A methionine on a helix, surrounded by other nonpolar side chains, marks the binding site on the target, a cyclic nucleotide-binding domain-containing protein from Gammaproteobacteria.

Target sequence: MTLQELFEEYAALKQYRPGEIIFKAGEAGIEMYLIQSGEVEIHNGKNLIRTLKPGDLFGEMALIGNEPRSATAIAKTHCNLIPVDENRFLFLVRQNPYFSLYVMEILATRLRSHV

Starting minibinder, 89 residues: SATKRLVRMLLRESYKMMIEYTKKRLEKDPGDEEARELYERYKELFEKVDAIKEITLEEIDKYLGLAKKYLPKNMPGNGRDFGISLHLN

A model of the two together, with the target as the first chain:
Amino acid sequence: MTLQELFEEYAALKQYRPGEIIFKAGEAGIEMYLIQSGEVEIHNGKNLIRTLKPGDLFGEMALIGNEPRSATAIAKTHCNLIPVDENRFLFLVRQNPYFSLYVMEILATRLRSHV
Amino acid sequence: SATKRLVRMLLRESYKMMIEYTKKRLEKDPGDEEARELYERYKELFEKVDAIKEITLEEIDKYLGLAKKYLPKNMPGNGRDFGISLHLN
Repeated sequence: MTLQELFEEYAALKQYRPGEIIFKAGEAGIEMYLIQSGEVEIHNGKNLIRTLKPGDLFGEMALIGNEPRSATAIAKTHCNLIPVDENRFLFLVRQNPYFSLYVMEILATRLRSHV
Repeated sequence: SATKRLVRMLLRESYKMMIEYTKKRLEKDPGDEEARELYERYKELFEKVDAIKEITLEEIDKYLGLAKKYLPKNMPGNGRDFGISLHLN
């Protein structure tokens, strides 16, 4: 079973059209998102920080407490996103060590690129 | 930072799970020296995870090295080095 198949068994997809705001900086949030298809832009104010592709995740800061969104996420293309709240995240980490490996590789890549 | 807090949480939960996994191996075979060494290694890492002042790429690479070499192959999502393939089906 792939990680995507595991996610899809436990979560419904959210769809966004090009230009739609997924969330704004400063908003309360309870979910991170995994990109199944499409591209997402992450903005800090007026600055484009990164463009994310299928297999990337974003919005992870909501999983570590009651912190507001640190950036604005905007669909660049039509997107299908897999939402993951804190309970689902912890379940996946505790159930499947390959989920932690997957997330850690993404975070390591981001730290190496300084973006 | 928020990224470093997330990494710390991932390390903590992953080490805890590997402690439980290796403990179960030892219950089935108390002479499993690999499981005993891993149990002690993960227990040490778990006990120290909150004392790490700065989460660096070096700490992440330690986790990745252990995970790649010793994660159980019969768990969902295995069958890849580190399971970092982004081919989500």

That methionine, target M104, faces binder helices 1 and 3, while the binder's closing loop passes target P97 and Y98. Every structure and outcome here is computed, not measured. Each design mutates the best design so far and is compared with it.

## Design 1

Problem: How would the binder fare with F82I?

Solution: Likely better, so F82I is carried forward. In the binder's loop, phenylalanine only grazes target Y98 and Y102, whereas isoleucine rests against target L3. That nonpolar contact may outweigh a lost backbone hydrogen bond from binder P76 to target N96.

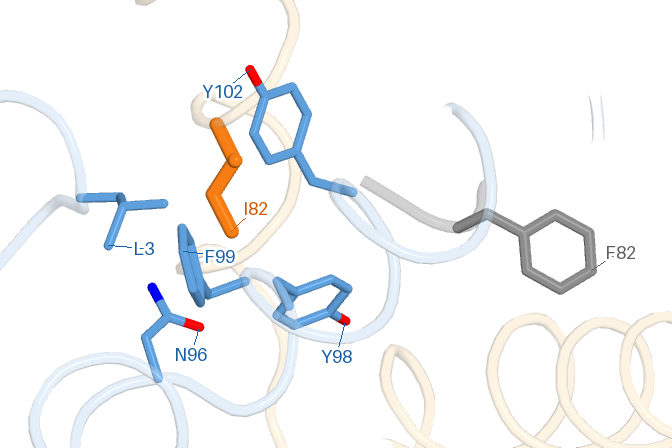
F82I near target L3, N96, Y98 and Y102, with the old side chain gray, the new one orange and target residues blue. Throughout, dashed lines are the polar contacts of just the one model drawn; the text follows the consensus of the predictions, so the two can differ.

## Design 2

Problem: Does S85Y+L86I hurt binding?

Solution: No, it is predicted to be neutral, and is not kept. Loop position 85 gains contact with target L3 and Q4, while position 86 trades target Y102 for Q36 and G55.

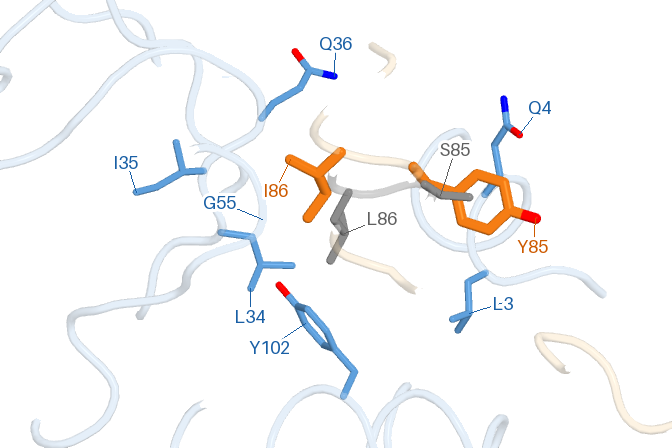
S85Y+L86I near target L3, Q4, Q36, G55 and Y102.

## Design 3

Problem: Should V7L be considered a downgrade?

Solution: Yes, a predicted downgrade, so valine stays in helix 1. Leucine keeps target M104 and adds L107, but the binder shifts and loses hydrogen bonds to target L101 and Y98. The larger side chain may crowd the interface.

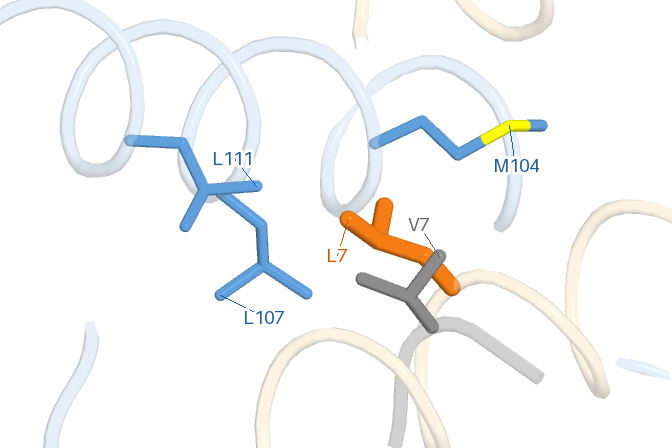
V7L near target M104, L107 and L111.

## Design 4

Problem: Would R5N make the complex more or less stable?

Solution: About equally stable in the model, so arginine stays. Helix 1 gives up this contact with target I64, but shifts to gain others at M61, L107 and L111, which may compensate.

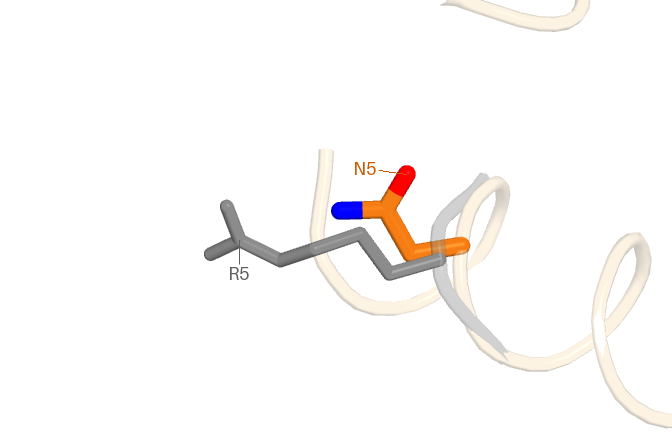
R5N, with no target residue close enough to draw.

## Design 5

Problem: Would L57E strengthen binding?

Solution: No, predicted binding stays about the same, and leucine remains. On helix 3, leucine touches target L111 and R112. Glutamate keeps only L111, forming no salt bridge with R112 despite their opposite charges.

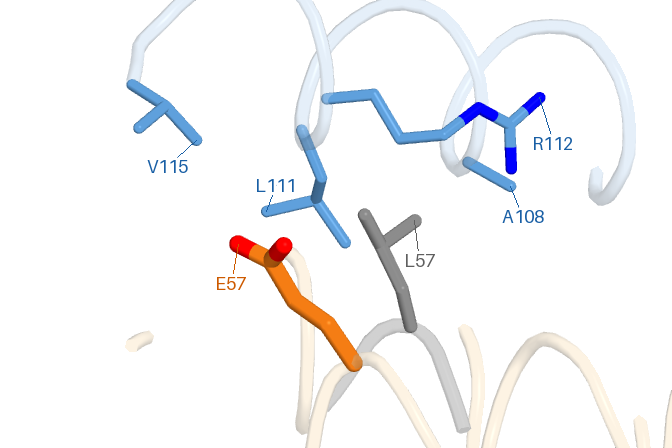
L57E near target A108, L111 and R112.

## Design 6

Problem: How would L11D fare against the best design so far?

Solution: Likely far worse, and it is dropped. The helix 1 leucine lies against target M104; with aspartate, the binder cannot be placed reliably. Burying a charge beside methionine is probably too costly.

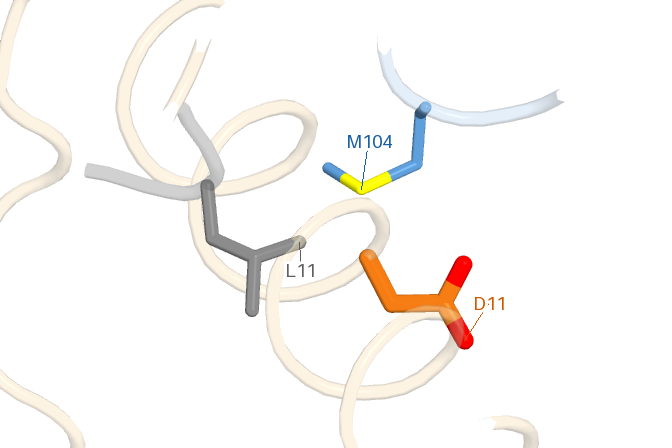
L11D laid onto the earlier pose, beside target M104.

## Design 7

Problem: Does Y63M+H87S hurt binding?

Solution: Yes, predicted binding suffers greatly, so neither is kept. Y63 on binder helix 3 touches target L101 and M104 and hydrogen-bonds to the L101 backbone. Methionine lacks the hydroxyl and holds no lasting contact. The loop mutation H87S also loses target G55, so blame cannot be separated.

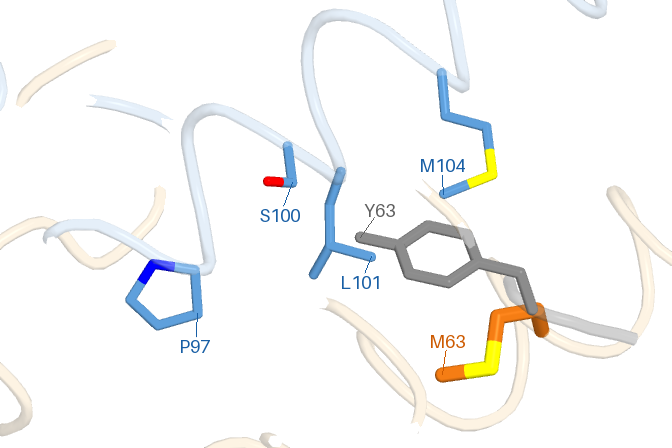
Y63M near target P97, S100, L101 and M104.

## Design 8

Problem: Is M9L+Y63L a downgrade?

Solution: Yes, a large predicted downgrade, and it is discarded. Position 9 on helix 1 keeps target L90 but loses F89, while position 63 again loses its packing and hydrogen bond. Removing the tyrosine is the common suspect, though neither design isolates it.

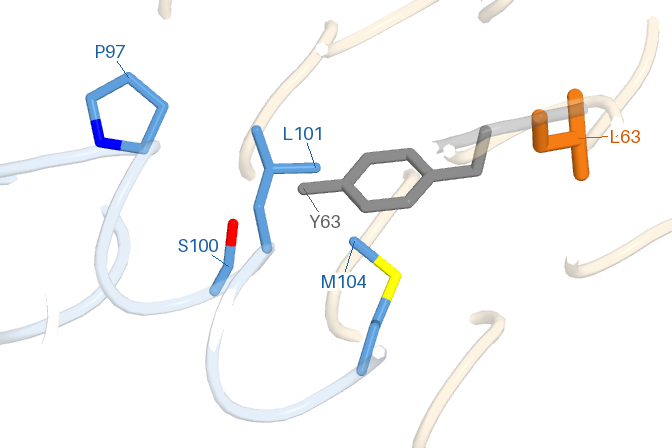
Y63L near target P97, S100, L101 and M104.

## Design 9

Problem: With M75D, would the complex be more or less stable?

Solution: Less stable, by prediction, so methionine stays. It covers target P97, and its backbone hydrogen-bonds to Y98. Aspartate merely brushes Y98, suggesting that a short, charged residue seats the loop poorly on these rings.

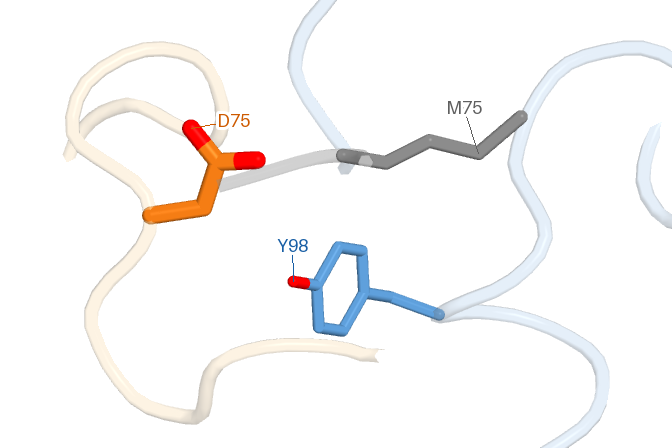
M75D beside target Y98.

## Design 10

Problem: Would binding get stronger with G79I?

Solution: No, it is expected to weaken, so glycine stays. Its faint contact with target Y98 disappears, and isoleucine finds no stable partner. The loop may need glycine's backbone freedom.

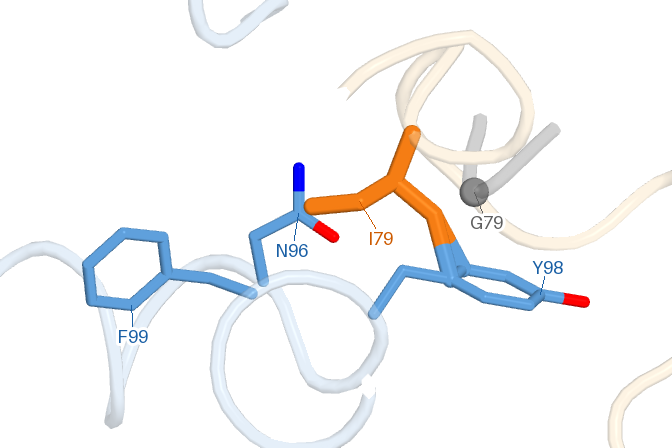
G79I near target N96, Y98 and F99.

## Design 11

Problem: Were the binder to carry N78D, how would it fare?

Solution: Likely on par, and it is not adopted. Both loop residues only skim target Y98, which may be why the added charge matters little.

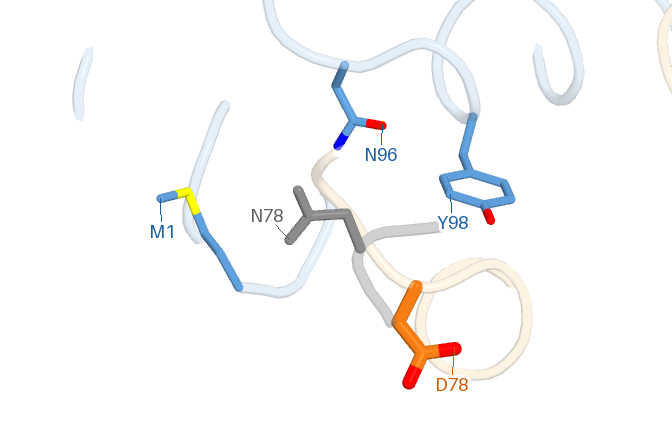
N78D near target M1, N96 and Y98.

## Design 12

Problem: Does L57A+M75W harm binding?

Solution: Yes, modelled binding suffers, and both are dropped. Alanine keeps target R112 but loses L111. Tryptophan covers target P97 and Y98 but loses the backbone hydrogen bond to Y98. Binder Y63 and L71 lose hydrogen bonds too, and either mutation could be responsible.

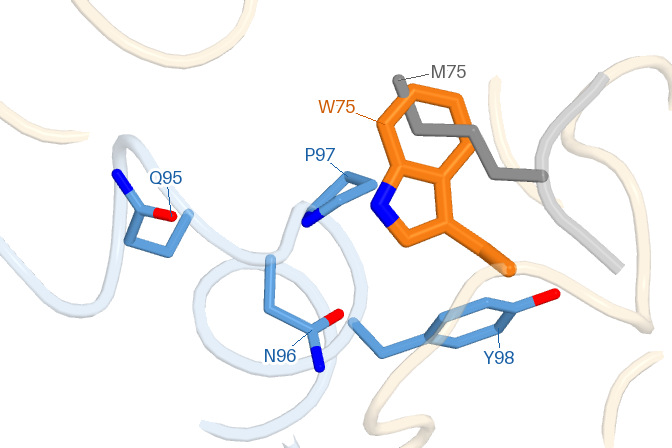
M75W near target N96, P97 and Y98.

## Design 13

Problem: Should L10S+M75S count as a downgrade?

Solution: Yes, a severe predicted downgrade, and it is not kept. No dependable binding arrangement emerges. L10 on binder helix 1 nestles among target F89, S100, V103 and M104, a largely nonpolar hollow that serine probably cannot fill. Losing the loop methionine may also contribute.

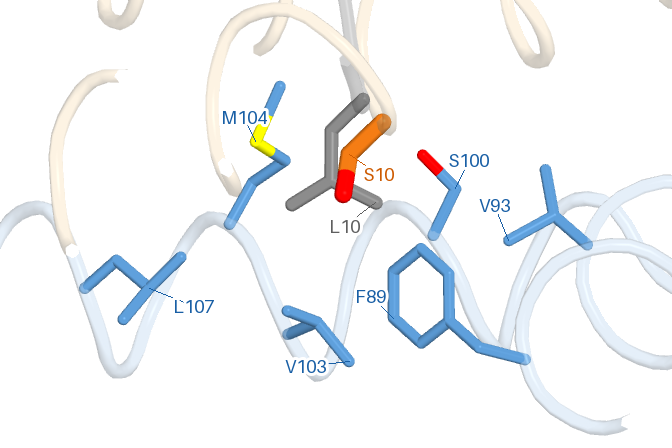
L10S near target F89, S100, V103 and M104.

## Design 14

Problem: Would D61S leave the complex more or less stable?

Solution: Far less stable in the prediction, so aspartate stays. Neutral serine loses the salt bridge to target R112, and binder Y63 loses its hydrogen bond to target L101. The charge pair may hold helix 3 in position.

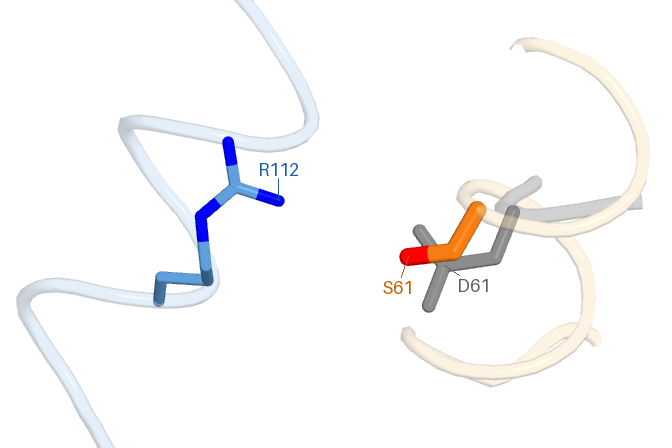
D61S beside target R112.

## Design 15

Problem: If the binder carried S14F, would binding get stronger?

Solution: Yes, it is predicted to strengthen, and S14F joins F82I. This helix 1 position exchanges a hydrogen bond to target S100 for packing against P97, L101 and M104, and the binder shifts. Burying that nonpolar surface plausibly repays the lost bond.

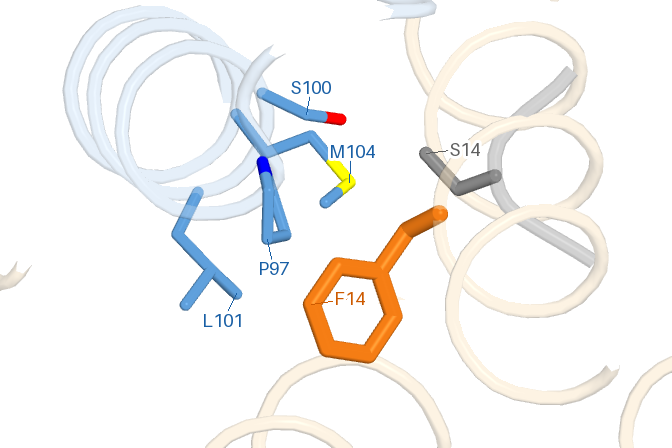
S14F near target P97, S100, L101 and M104.

## Design 16

Problem: How would the binder fare with L86V?

Solution: Likely on par, so leucine stays. The shorter valine lets go of target Y102, but nearby binder L88 takes up that contact, perhaps making up the difference.

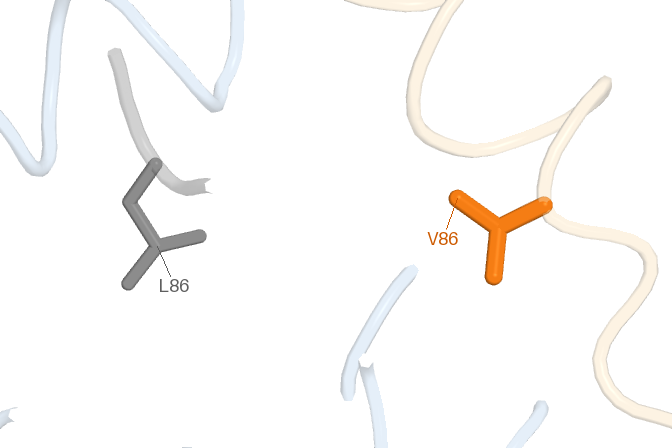
L86V, with no target residue close enough to draw.

## Design 17

Problem: Does M9W+L64F hurt binding?

Solution: No, it is predicted to help, and both are kept. On helix 1, methionine only grazes target I64 and F89, whereas tryptophan lies against F89, L90 and V93. On helix 3, phenylalanine extends leucine's contact with target M104 to L101 and E105. Both rings cover more surface, but neither can be credited alone.

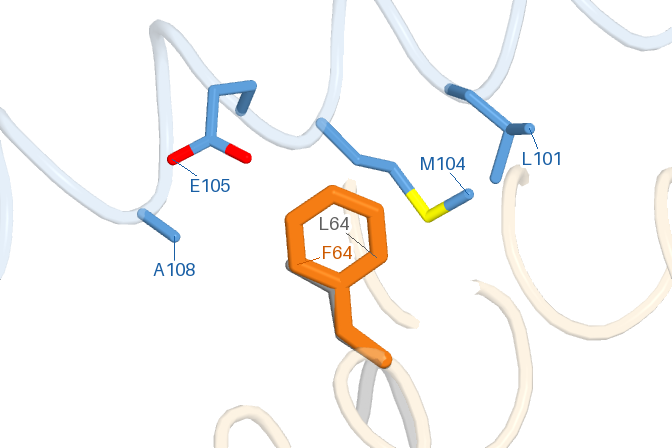
L64F near target L101, M104 and E105.

## What the target wants

The best design overall carries M9W+S14F+L64F+F82I. It is predicted to bind far better than the start, with a confidently modelled interface.

Final sequence: SATKRLVRWLLREFYKMMIEYTKKRLEKDPGDEEARELYERYKELFEKVDAIKEITLEEIDKYFGLAKKYLPKNMPGNGRDIGISLHLN

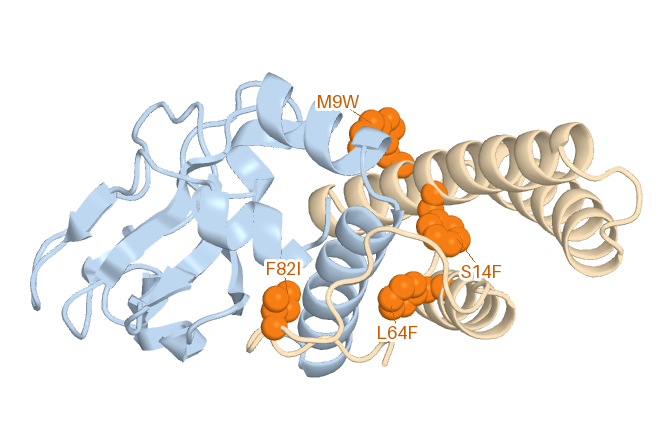
The final complex, with the target pale blue, the binder pale orange and side chains that differ from the start as orange spheres.

The predictions favor a nonpolar core around target M104, built from a compact valine at binder position 7 and leucines at 10 and 11. Around it they favor aromatic rings: binder F14 against target P97 and L101 and, tested only together, binder W9 by target F89 and binder F64 over target M104.

They also favor aspartate at binder position 61, paired with target R112, and methionine at 75 and glycine at 79 in the loop near target Y98. Binder Y63 looks worth keeping, although it is only mutated alongside other positions and is not among the final design's steady contacts.

The predictions disfavor aspartate at binder positions 11 and 75, extra bulk at 7 and 79, and removal of the charge at 61. Positions 5, 57, 78, 85 and 86 tolerate some change, with no predicted gain.